# Reading an Interface Edit by Edit: A Minibinder on CoxG

The target is carbon monoxide dehydrogenase subunit G (CoxG) from Comamonadaceae; the sequence used may be only one domain of it. The binder is a 67-residue minibinder. Every structure and every binding effect described here is computed, not measured, so whether any design really binds is unknown.

Target sequence: MEIEKTLAFAAPPARIWALLLDPEVMGGCVPGMQSIEVVSPTEYKALMAVKIAFVSAKFKLRTTILEQRAPCYLRCEGTGEDASVASSLKQQSEMFLAEQADGSTELRMKVKVDVLGRLGSFGLSVMKTKADRMWDEFGQNLAKRIESQQEAPAETPNALEEEAVPPPPESFGWWSRLRDRLQPATKG

Starting design: PPSAFDLLSEDDLDDFLEEILKFPFFRPFFTLAVFANGANNPDWFKRFNEANRRREEERRRRRRRRA

This is the structural model for those sequences.
């Protein structure tokens, strides 16, 4: 199954990127995680807990980053499985933040997912409908947070404590790539 | 033995499917957050789980109103 969506926001990509890193944003978008283990710079495992009525499931998740160009692009693949619901999933995903001429941002998402076993019996149309609704709700929530920041600028005194531009981390790694943002990191 | 999964109502099964599908639809964003906040950031995970619990309680309230 392949699903894609484009969302637009009246904010530059750096603000969208910062919101995506906010735990409050993700806390409404995915189920709770009992554990998260980073096994390499590009791979993590997680145990996702889902409880509906009297049924509890714990999905074992694995995600591998295939390509990342912060702050605008991520491509990853991953799996999820739980024997108690006799289901598994396999996916590849992309996200892309594109700045528009007016300074707004277009967020493009593409997900290729295969669901096997009991949960796969619901079919593609149900999954597409759910994806479209979830992503629209996500876009609305993000837009509200963007508006909230504009309406209450005085509530961010920490943002003024000289870290308005996050200093490059001295430890290097991913964030020392701030210079690399200017290299021709286009894919082709 | 019959699995508890087979005893769910259609509405509960739909909710379960919706919860499971949240992760593949948001996996790239969650992945960014995991790596950007550093490996095993306990503060980020604590705040994430607290926000998740709050959102789950809101969803359960909406479901009960429909029933």
């Amino acid at each position: 199954m392949e699903i894609e969506k484009t969302l637009a926001f009246a904010a530059p990509p750096a603000r969208i990127w910062a919101l995506l890193l906010d735990p409050e944003v993700m806390g409404g978008c995915v189920p709770g995680m009992q554990s998260i283990e980073v096994v390499s710079p590009t791979e993590y495992k997680a145990l996702m807990a889902v409880k509906i009525a009297f049924v509890s499931a714990k999905f074992k998740l694995r995600t591998t980053i295939l390509e990342q160009r912060a702050p605008c692009y991520l491509r990853c693949e991953g799996t999820g499985e739980d024997a108690s619901v006799a289901s598994s999933l396999k996916q590849q995903s992309e996200m892309f933040l594109a700045e528009q001429a007016d300074g707004s941002t277009e967020l493009r998402m593409k997900v290729k997912v295969d669901v096997l076993g009991r949960l796969g019996s619901f079919g593609l149309s149900v999954m597409k409908t759910k994806a479209d609704r979830m992503w629209d709700e996500f876009g609305q929530n993000l837009a509200k947070r963007i508006e909230s920041q504009q309406e209450a600028p005085a509530e961010t005194p920490n943002a003024l404590e000289e870290e308005a531009v996050p200093p490059p981390p001295e430890s290097f790694g991913w964030w020392s790539r701030l210079r690399d943002r200017l290299q021709p990191a286009t894919k082709g | 033995p019959p699995s508890a999964f087979d005893l769910l109502s259609e509405d509960d099964l739909d909710d379960f499917l919706e919860e499971i599908l949240k992760f593949p639809f948001f996996r790239p964003f969650f992945t960014l957050a995991v790596f950007a906040n550093g490996a095993n950031n306990p503060d980020w995970f604590k705040r994430f789980n607290e926000a998740n619990r709050r959102r789950e309680e809101e969803r359960r309230r909406r479901r009960r109103r429909r029933a």

The starting design sits on the target with two helices. Helix 1 carries a long run of hydrophobic side chains, many of them phenylalanines. Binder Phe16 and Ile20 lie against target Val50, Phe23 reaches target Met48 and Leu61, and Phe29 meets target Leu107 and Phe138. Polar contacts edge this greasy stretch: binder Asp14 and Glu18 pair with target Lys130, and binder Arg27 hydrogen-bonds target Thr63 and Gln91. Helix 2 runs beside the target's loops, where the side chain of binder Asn52 hydrogen-bonds the backbones of target Gly27, Val30 and Gly32.

Each candidate below changes the incumbent, the best design so far. At first, that is the starting design.

## Phe26 to Leu, Arg55 to Ser

Binder Phe26, on helix 1, lies against target Cys29, Met134, Trp135 and Phe138. Binder Arg55, on helix 2, touches target Gly28. What happens when both side chains shrink?

Result: The predicted effect is neutral, so the incumbent stays. Leu26 keeps Cys29 and Phe138 and adds Val30, but gives up Met134 and Trp135. Ser55 stays on Gly28, and its side chain hydrogen-bonds that residue's backbone. Gains and losses may simply offset each other.

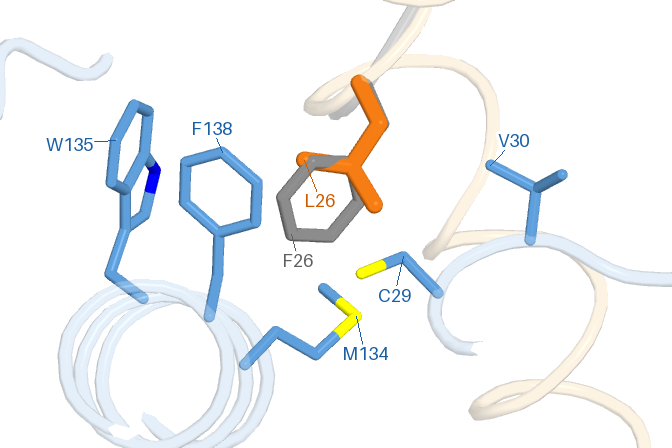
Phe26 to Leu, with the old side chain in gray, the new one in orange, and target Cys29, Val30, Met134, Trp135 and Phe138 in blue. Throughout, dashed lines are the polar contacts of just the one model drawn; the discussion ignores those that don't recur across predictions.

## Asp12 to Tyr, Phe30 to Asn

Both positions are on helix 1. Binder Asp12 touches target Ile52, while Phe30 nestles among target Met26, Val30, Met33, Ile36 and Tyr44. Can an aromatic ring at one position make up for losing one at the other?

Result: The predicted effect is negative, and both edits are dropped. Tyr12 keeps Ile52 and adds Ala53, but Asn30 holds only Val30 and Met33. A small polar side chain probably suits these mostly hydrophobic neighbours poorly, though the pairing leaves the blame unproven.

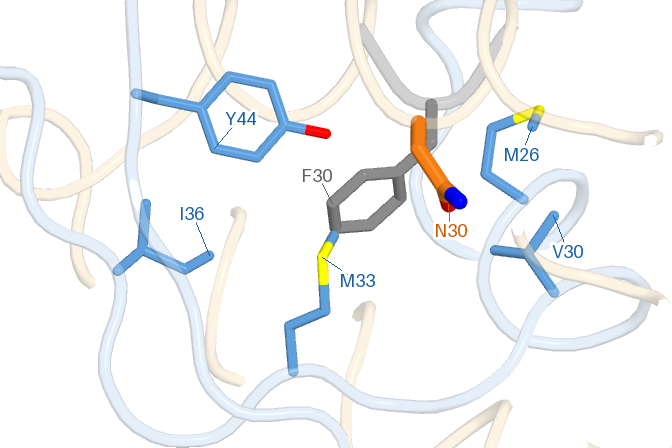
Phe30 to Asn, shown with target Met26, Val30, Met33, Ile36 and Tyr44.

## Asp15 to Asn, Phe25 to Pro

Binder Asp15 touches target Ile52 from helix 1. Further along, Phe25 packs against target Ile3, Ala131, Met134 and Trp135, and its backbone hydrogen-bonds Trp135. Will the interface tolerate proline there?

Result: The modelled interface deteriorates sharply, and the incumbent is unchanged. Asn15 still touches Ile52, but Pro25 loses every former contact and meets Leu61 and Gln91 instead. Proline is likely too small to replace the aromatic ring.

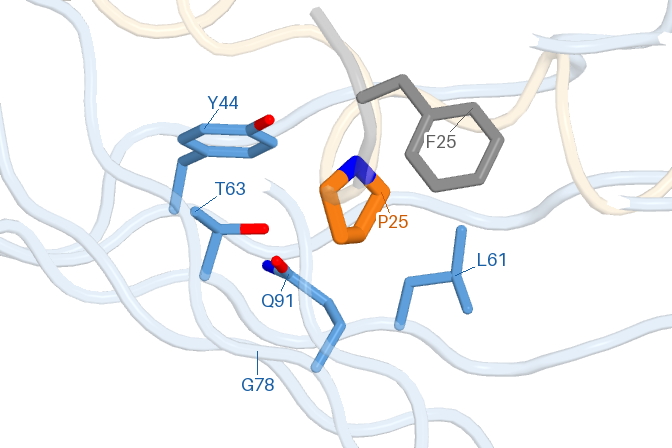
Phe25 to Pro, with the old binder laid onto the new pose, beside target Tyr44, Leu61, Thr63, Gly78 and Gln91.

## Phe23 to Met, Phe35 to Val

On helix 1, binder Phe23 contacts target Val30, Met33, Met48 and Leu61. Phe35 covers target Val38, Pro41, Thr42, Glu43, Tyr44 and Ile65. How much does the design need these two rings?

Result: No clear change is predicted, so neither edit is carried forward. Met23 keeps Met48 and Leu61, while Val35 keeps only Ile65. Both replacements are still hydrophobic, which may be why the loss of contact costs so little.

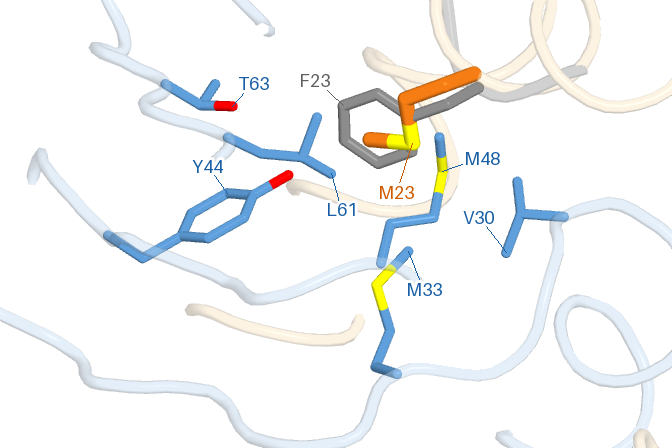
Phe23 to Met, shown with target Val30, Met33, Tyr44, Met48, Leu61 and Thr63.

## Glu18 to Asp, Asn49 to Arg

Binder Glu18, on helix 1, forms salt bridges with target Lys130 and Arg133 and packs against Lys130 and Met134. On helix 2, the side chain of Asn49 hydrogen-bonds the backbone of target Met33. Is a shorter acid, together with a new positive charge, an advantage?

Result: The predicted effect is positive. This candidate becomes the incumbent, and both edits are carried forward. Asp18 keeps all of Glu18's contacts, while Arg49 finds no steady partner on the target. Nearby, the Asn52 side chain gains hydrogen bonds to the backbones of Pro31 and Met33. That may help, but the contacts do not show which edit matters.

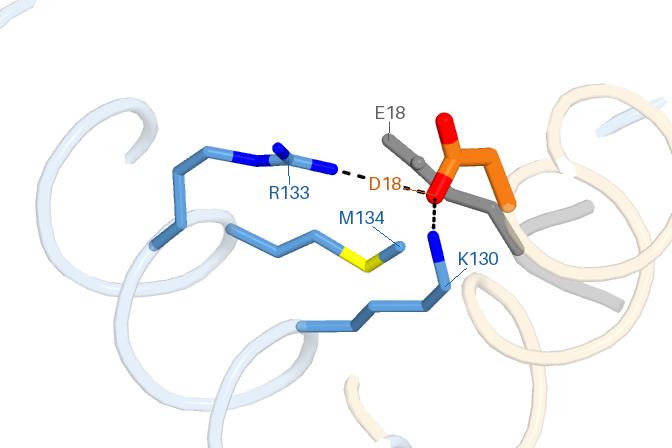
Glu18 to Asp, shown with target Lys130, Arg133 and Met134.

## Ala4 to Ile, Ile20 to Pro

Binder Ala4, in the leading loop, touches target Phe54. Ile20, within helix 1, packs against target Val50, Phe59 and Leu119. Does the helix hold its place with proline at position 20?

Result: The predicted effect is strongly negative, and the incumbent stands. The model no longer settles on a binding pose, so there are no new contacts to read. Proline lacks the backbone hydrogen that helices normally use, so a disturbed helix 1 is a plausible cause.

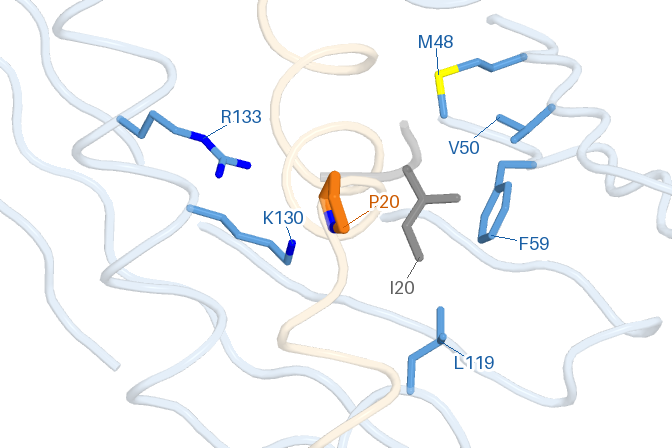
Ile20 to Pro, with the variant laid onto the earlier design's pose, near target Met48, Val50, Phe59, Leu119, Lys130 and Arg133.

## Asp6 to Asn, Leu8 to Phe

Both residues are in the binder's leading loop. Asp6 forms a salt bridge with target Arg118, and Leu8 packs against target Phe54 and Val55. Can a larger ring at position 8 pay for a lost charge at position 6?

Result: The modelled interface deteriorates, and both edits are discarded. Asn6 has no steady target contact, and Phe8 keeps only Val55. Asparagine is uncharged and cannot form the salt bridge with Arg118, which probably contributes.

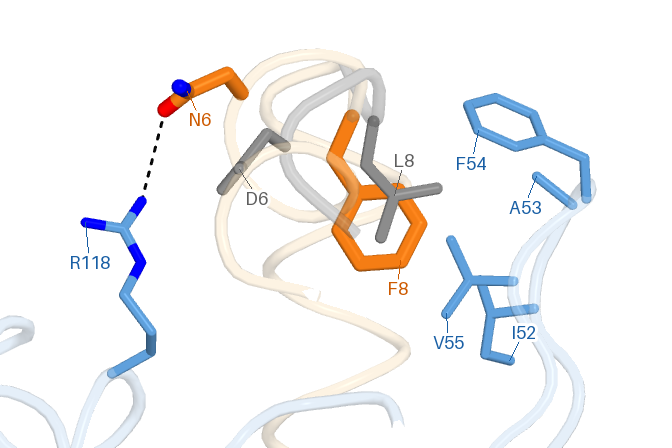
Leu8 to Phe and Asp6 to Asn, shown with target Ile52, Ala53, Phe54, Val55 and Arg118.

## Asp18 to Met, Arg59 to Trp

The incumbent's Asp18 pairs with target Lys130 and Arg133 and also touches Met134. On helix 2, the side chain of binder Arg59 hydrogen-bonds the backbone of target Lys51. What if both charges give way to hydrophobic side chains?

Result: The prediction barely moves, and the incumbent remains. Met18 still packs against Lys130 and Met134 without the salt bridges, and Trp59 now lies on Ile52. The new hydrophobic contact may balance the lost polar ones.

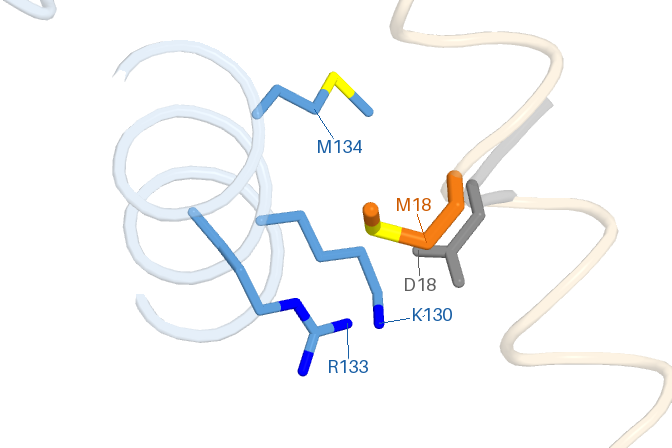
Asp18 to Met, shown with target Lys130, Arg133 and Met134.

## Asp18 to Trp, Ala36 to Gln

Position 18 changes again, this time to a much larger side chain. Asp18 still has its salt bridges to target Lys130 and Arg133, and Ala36, near the end of helix 1, touches target Leu21. Does bulk do better here?

Result: The predicted effect is negative, so neither edit is kept. Trp18 spreads over Met127, Lys130, Ala131 and Met134, and Gln36 keeps Leu21. Lost charge alone is a weak explanation, since Met18 loses it too. The bulk of tryptophan may be the problem, but Gln36 could also contribute.

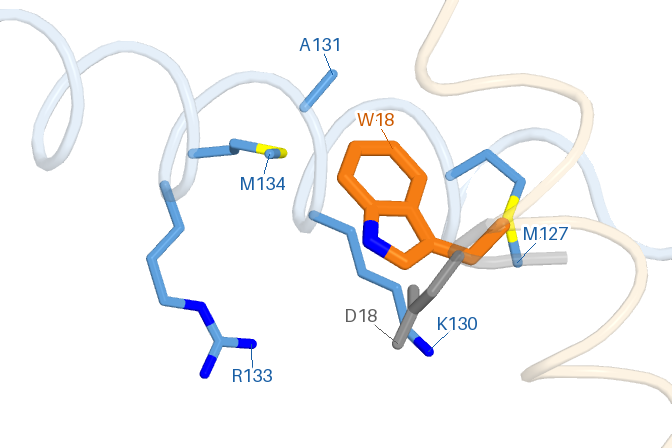
Asp18 to Trp, shown with target Met127, Lys130, Ala131, Arg133 and Met134.

## Glu19 to Ile, Arg47 to Tyr

Binder Glu19, on helix 1, packs against target Pro31 and Val50. Arg47, on helix 2, forms salt bridges with target Asp22 and Glu24 and rests on Pro23. Could tyrosine hold that acidic corner?

Result: The predicted effect is strongly negative, and the incumbent is untouched. No dependable binding pose emerges, so neither new side chain can be placed. Tyrosine has no positive charge to offer the two acids, a likely handicap, though Ile19 may share the blame.

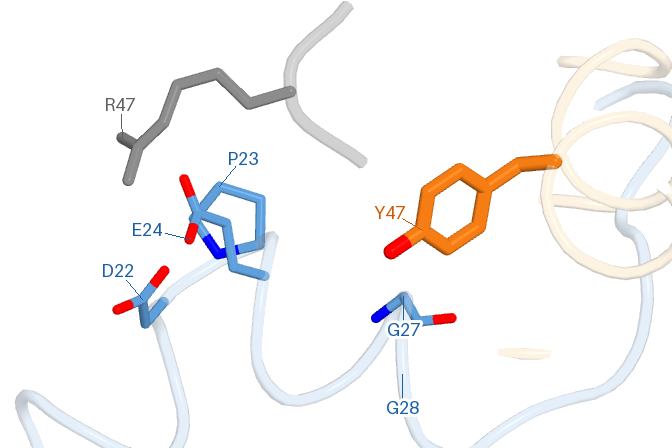
Arg47 to Tyr, with the variant laid onto the earlier design's pose, near target Asp22, Pro23, Glu24, Gly27 and Gly28.

## Phe16 to Lys, Ile20 to Trp

These helix 1 neighbours lie on a hydrophobic patch. Binder Phe16 meets target Val50, Ile52, Ala57 and Val85, and Ile20 meets Val50, Phe59 and Leu119. What does a charge beside a large ring do here?

Result: The modelled interface deteriorates sharply, and both edits are rejected. Lys16 finds a salt bridge with Asp82 and still touches Ile52 and Val85. Trp20 keeps Phe59 and Leu119 and extends to Asp82, Ser87, Ser88, Leu89 and Val115. Placing a charge among hydrophobic residues probably costs more than these contacts return.

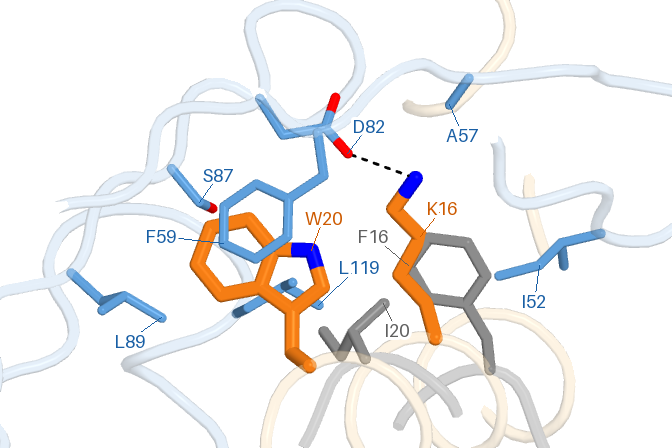
Ile20 to Trp and Phe16 to Lys, shown with target Ile52, Ala57, Phe59, Asp82, Ser87, Leu89 and Leu119.

## Phe16 to Trp, Glu56 to Gln

The incumbent still has Phe16 on target Val50, Ile52, Ala57 and Val85. On helix 2, the side chain of binder Glu56 hydrogen-bonds the backbone of target Gly32. Is a bigger aromatic ring welcome at position 16?

Result: The predicted effect is negative, and the incumbent holds. Trp16 gains Val55, Ser56 and Phe59, plus a side-chain hydrogen bond to the backbone of Ile52, but loses Val85. Gln56 trades Gly32 for Pro31. The added contacts at position 16 do not explain the decline; tryptophan's extra size may disturb its surroundings.

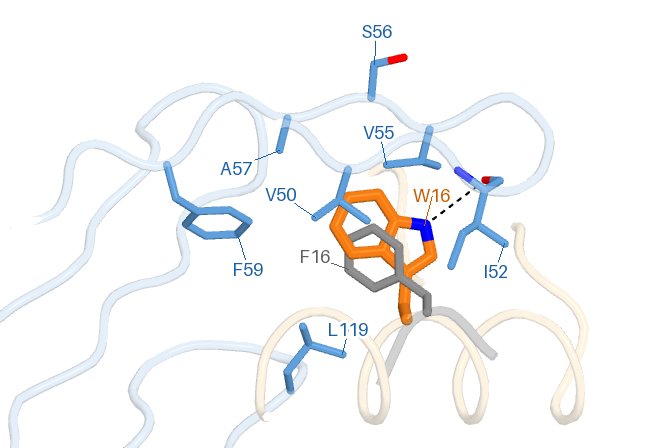
Phe16 to Trp, shown with target Val50, Ile52, Val55, Ser56, Ala57, Phe59 and Leu119.

## Asp12 to Gln, Pro24 to Arg

On helix 1, binder Asp12 touches target Ile52. Pro24 packs against target Leu89, and its backbone hydrogen-bonds Gln91. Does a long, charged side chain improve position 24?

Result: The predicted effect is negative, and neither edit survives. Gln12 keeps Ile52. Arg24 keeps Leu89 and the backbone hydrogen bond, and also packs against Gln91. Elsewhere, Arg47 loses its salt bridges to Asp22 and Glu24. A charged side chain may sit uneasily against Leu89, but the local contacts alone do not settle it.

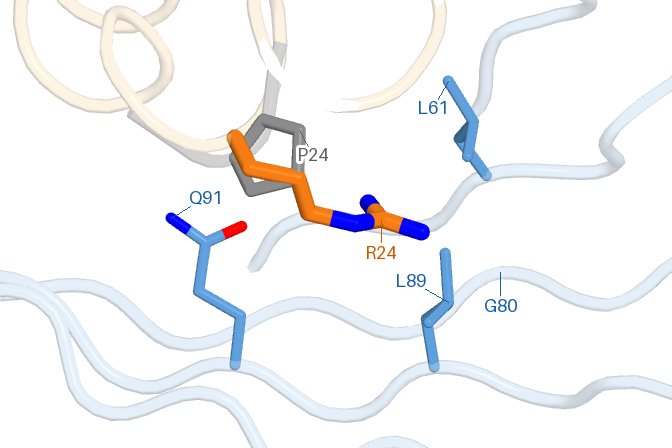
Pro24 to Arg, shown with target Leu61, Gly80, Leu89 and Gln91.

## Phe26 to Asn, Arg27 to Asn

Binder Phe26 packs against target Cys29, Met134, Trp135 and Phe138. Next to it on helix 1, the Arg27 side chain hydrogen-bonds Thr63, Gln91 and the backbones of Arg62 and Thr79. Can two short amides do both jobs?

Result: The predicted effect is strongly negative, and the incumbent stays. Asn26 hydrogen-bonds Trp135 and the backbone of Cys29, but loses Met134 and Phe138. Asn27 bonds Thr63 and Tyr44, but no longer reaches the backbones of Arg62 and Thr79. Asparagine is probably too short to replace arginine, and too polar to replace phenylalanine.

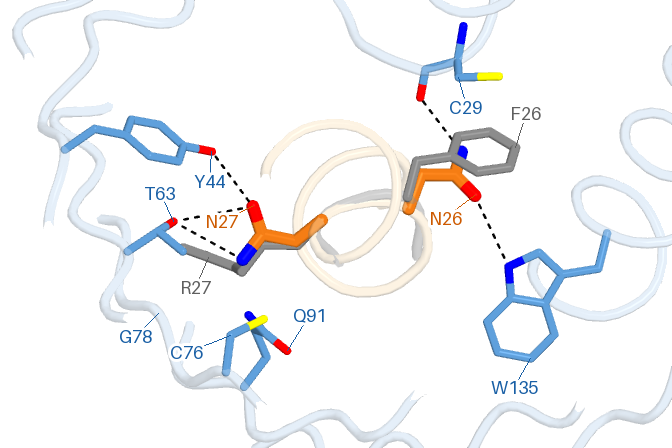
Arg27 to Asn and Phe26 to Asn, shown with target Cys29, Tyr44, Thr63, Cys76, Gly78, Gln91 and Trp135.

## Pro1 to Gly, Pro24 to Ile

Binder Pro1, at the start of the leading loop, has no steady target contact. Pro24 is back on target Leu89, with its backbone bonded to Gln91. What does a branched hydrophobic side chain add at position 24?

Result: The modelled interface improves. This candidate becomes the incumbent, and both edits join Asp18 and Arg49. Ile24 keeps Leu89 and the backbone hydrogen bond, and adds packing on Gln91 and Val113. Gly1 still touches nothing steadily, so the contacts point to the extra hydrophobic surface of Ile24, though the two edits are not tested apart.

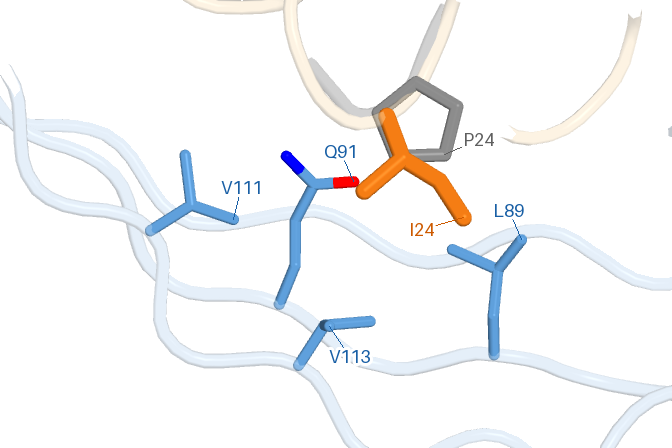
Pro24 to Ile, shown with target Leu89, Gln91, Val111 and Val113.

## Glu19 to Tyr, Phe26 to Met

Binder Glu19 rests on target Pro31 and Val50. Phe26 again covers target Cys29, Met134, Trp135 and Phe138. Will a flexible hydrophobic side chain serve at position 26?

Result: The predicted effect is negative, and the incumbent is retained. Tyr19 keeps both of Glu19's contacts. Met26 touches Cys29, Val30 and Phe138, just as Leu26 does in the earlier neutral candidate, so contacts at this position do not explain the drop. Helix 2 also loses several hydrogen bonds to the target's backbone.

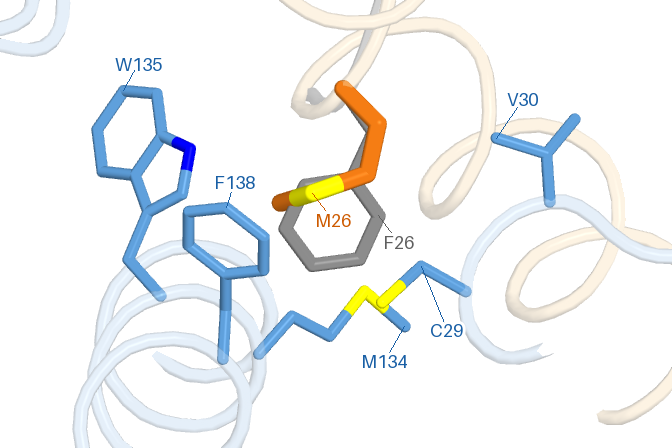
Phe26 to Met, shown with target Cys29, Val30, Met134, Trp135 and Phe138.

## Leu32 to Gly, Phe48 to Met

Binder Leu32, on helix 1, packs against target Trp17, Leu20, Leu21 and Met95. Phe48, on helix 2, covers target Met26, Gly27, Val30, Met33 and Ile36. How much can be trimmed from both helices?

Result: The modelled interface deteriorates, and both edits are dropped. Gly32 has no steady target contact, and Met48 keeps Met33 while picking up Pro23. Glycine has no side chain to fill the space leucine leaves, a likely part of the loss.

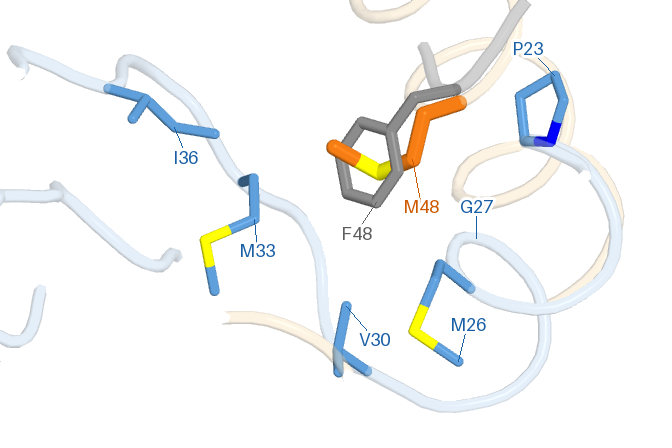
Phe48 to Met, shown with target Pro23, Met26, Gly27, Val30, Met33 and Ile36.

## Leu21 to Val, Arg47 to Phe

Binder Leu21, on helix 1, packs against target Met127, Lys130 and Met134. Arg47, on helix 2, still pairs with target Asp22 and Glu24 above Pro23. Does an aromatic ring fare better there than the charge?

Result: The predicted effect is strongly negative, and the incumbent stands. Val21 keeps all three contacts and adds Ala131. Phe47 packs against Pro23, Glu24 and Val30, but both salt bridges are gone. Losing the positive charge beside two acids is the likelier cause, though Val21 is not cleared.

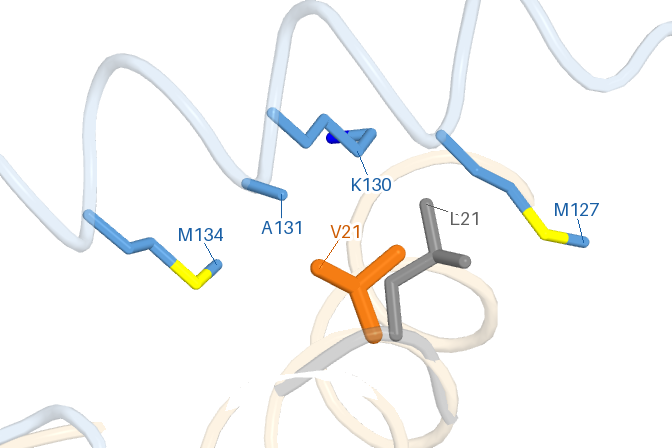
Leu21 to Val, shown with target Met127, Lys130, Ala131 and Met134.

## The final design

The overall best is the candidate carrying Glu18 to Asp, Asn49 to Arg, Pro1 to Gly and Pro24 to Ile. Its predicted effect relative to the starting design is positive.

Final design: GPSAFDLLSEDDLDDFLDEILKFIFFRPFFTLAVFANGANNPDWFKRFREANRRREEERRRRRRRRA

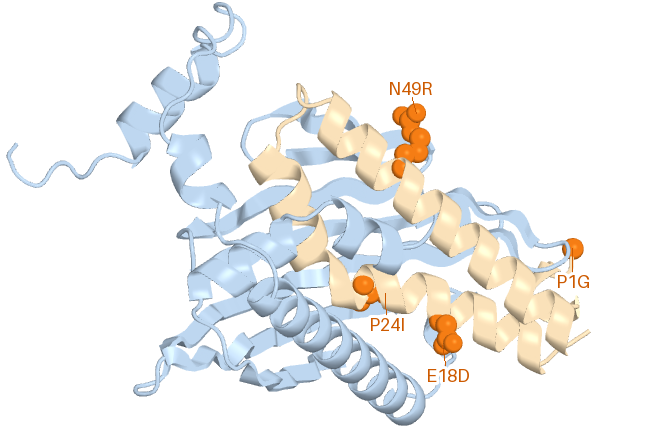
The whole final complex, with the target in pale blue, the binder in pale orange, and the side chains that differ from the start as orange spheres.

## What this target wants from a binder

The interface rests mainly on helix 1, and the predictions favor hydrophobic side chains along its buried face. Aromatic rings at 16, 25 and 30 look valuable, as does leucine at 32, although each was tested alongside another edit. Size matters too: tryptophan at 16 or 20 appears only in candidates that fare worse. Some positions seem more forgiving, since methionine at 23 with valine at 35 is predicted to be neutral. At 26, leucine appears tolerable, methionine is uncertain and asparagine looks risky. At 24, isoleucine is favored over proline, while arginine appears in a losing pair.

Charges belong at the edges. The predictions favor arginine at 47, facing target Asp22 and Glu24, because both candidates that replace it fare far worse. Arginine at 27 is best kept for its reach to Thr63, Gln91 and nearby backbone, and aspartate at 6 for target Arg118. An acid at 18 suits target Lys130, but methionine's neutral result suggests it is not essential.

What to avoid follows from the same evidence: proline at 20 or 25, a charge at 16, and small polar or missing side chains where helix 1 is buried. More contacts do not guarantee a better prediction, as tryptophan at 16 and 18 shows. Because the edits came in pairs, each of these lessons would be firmer if its change were tested alone.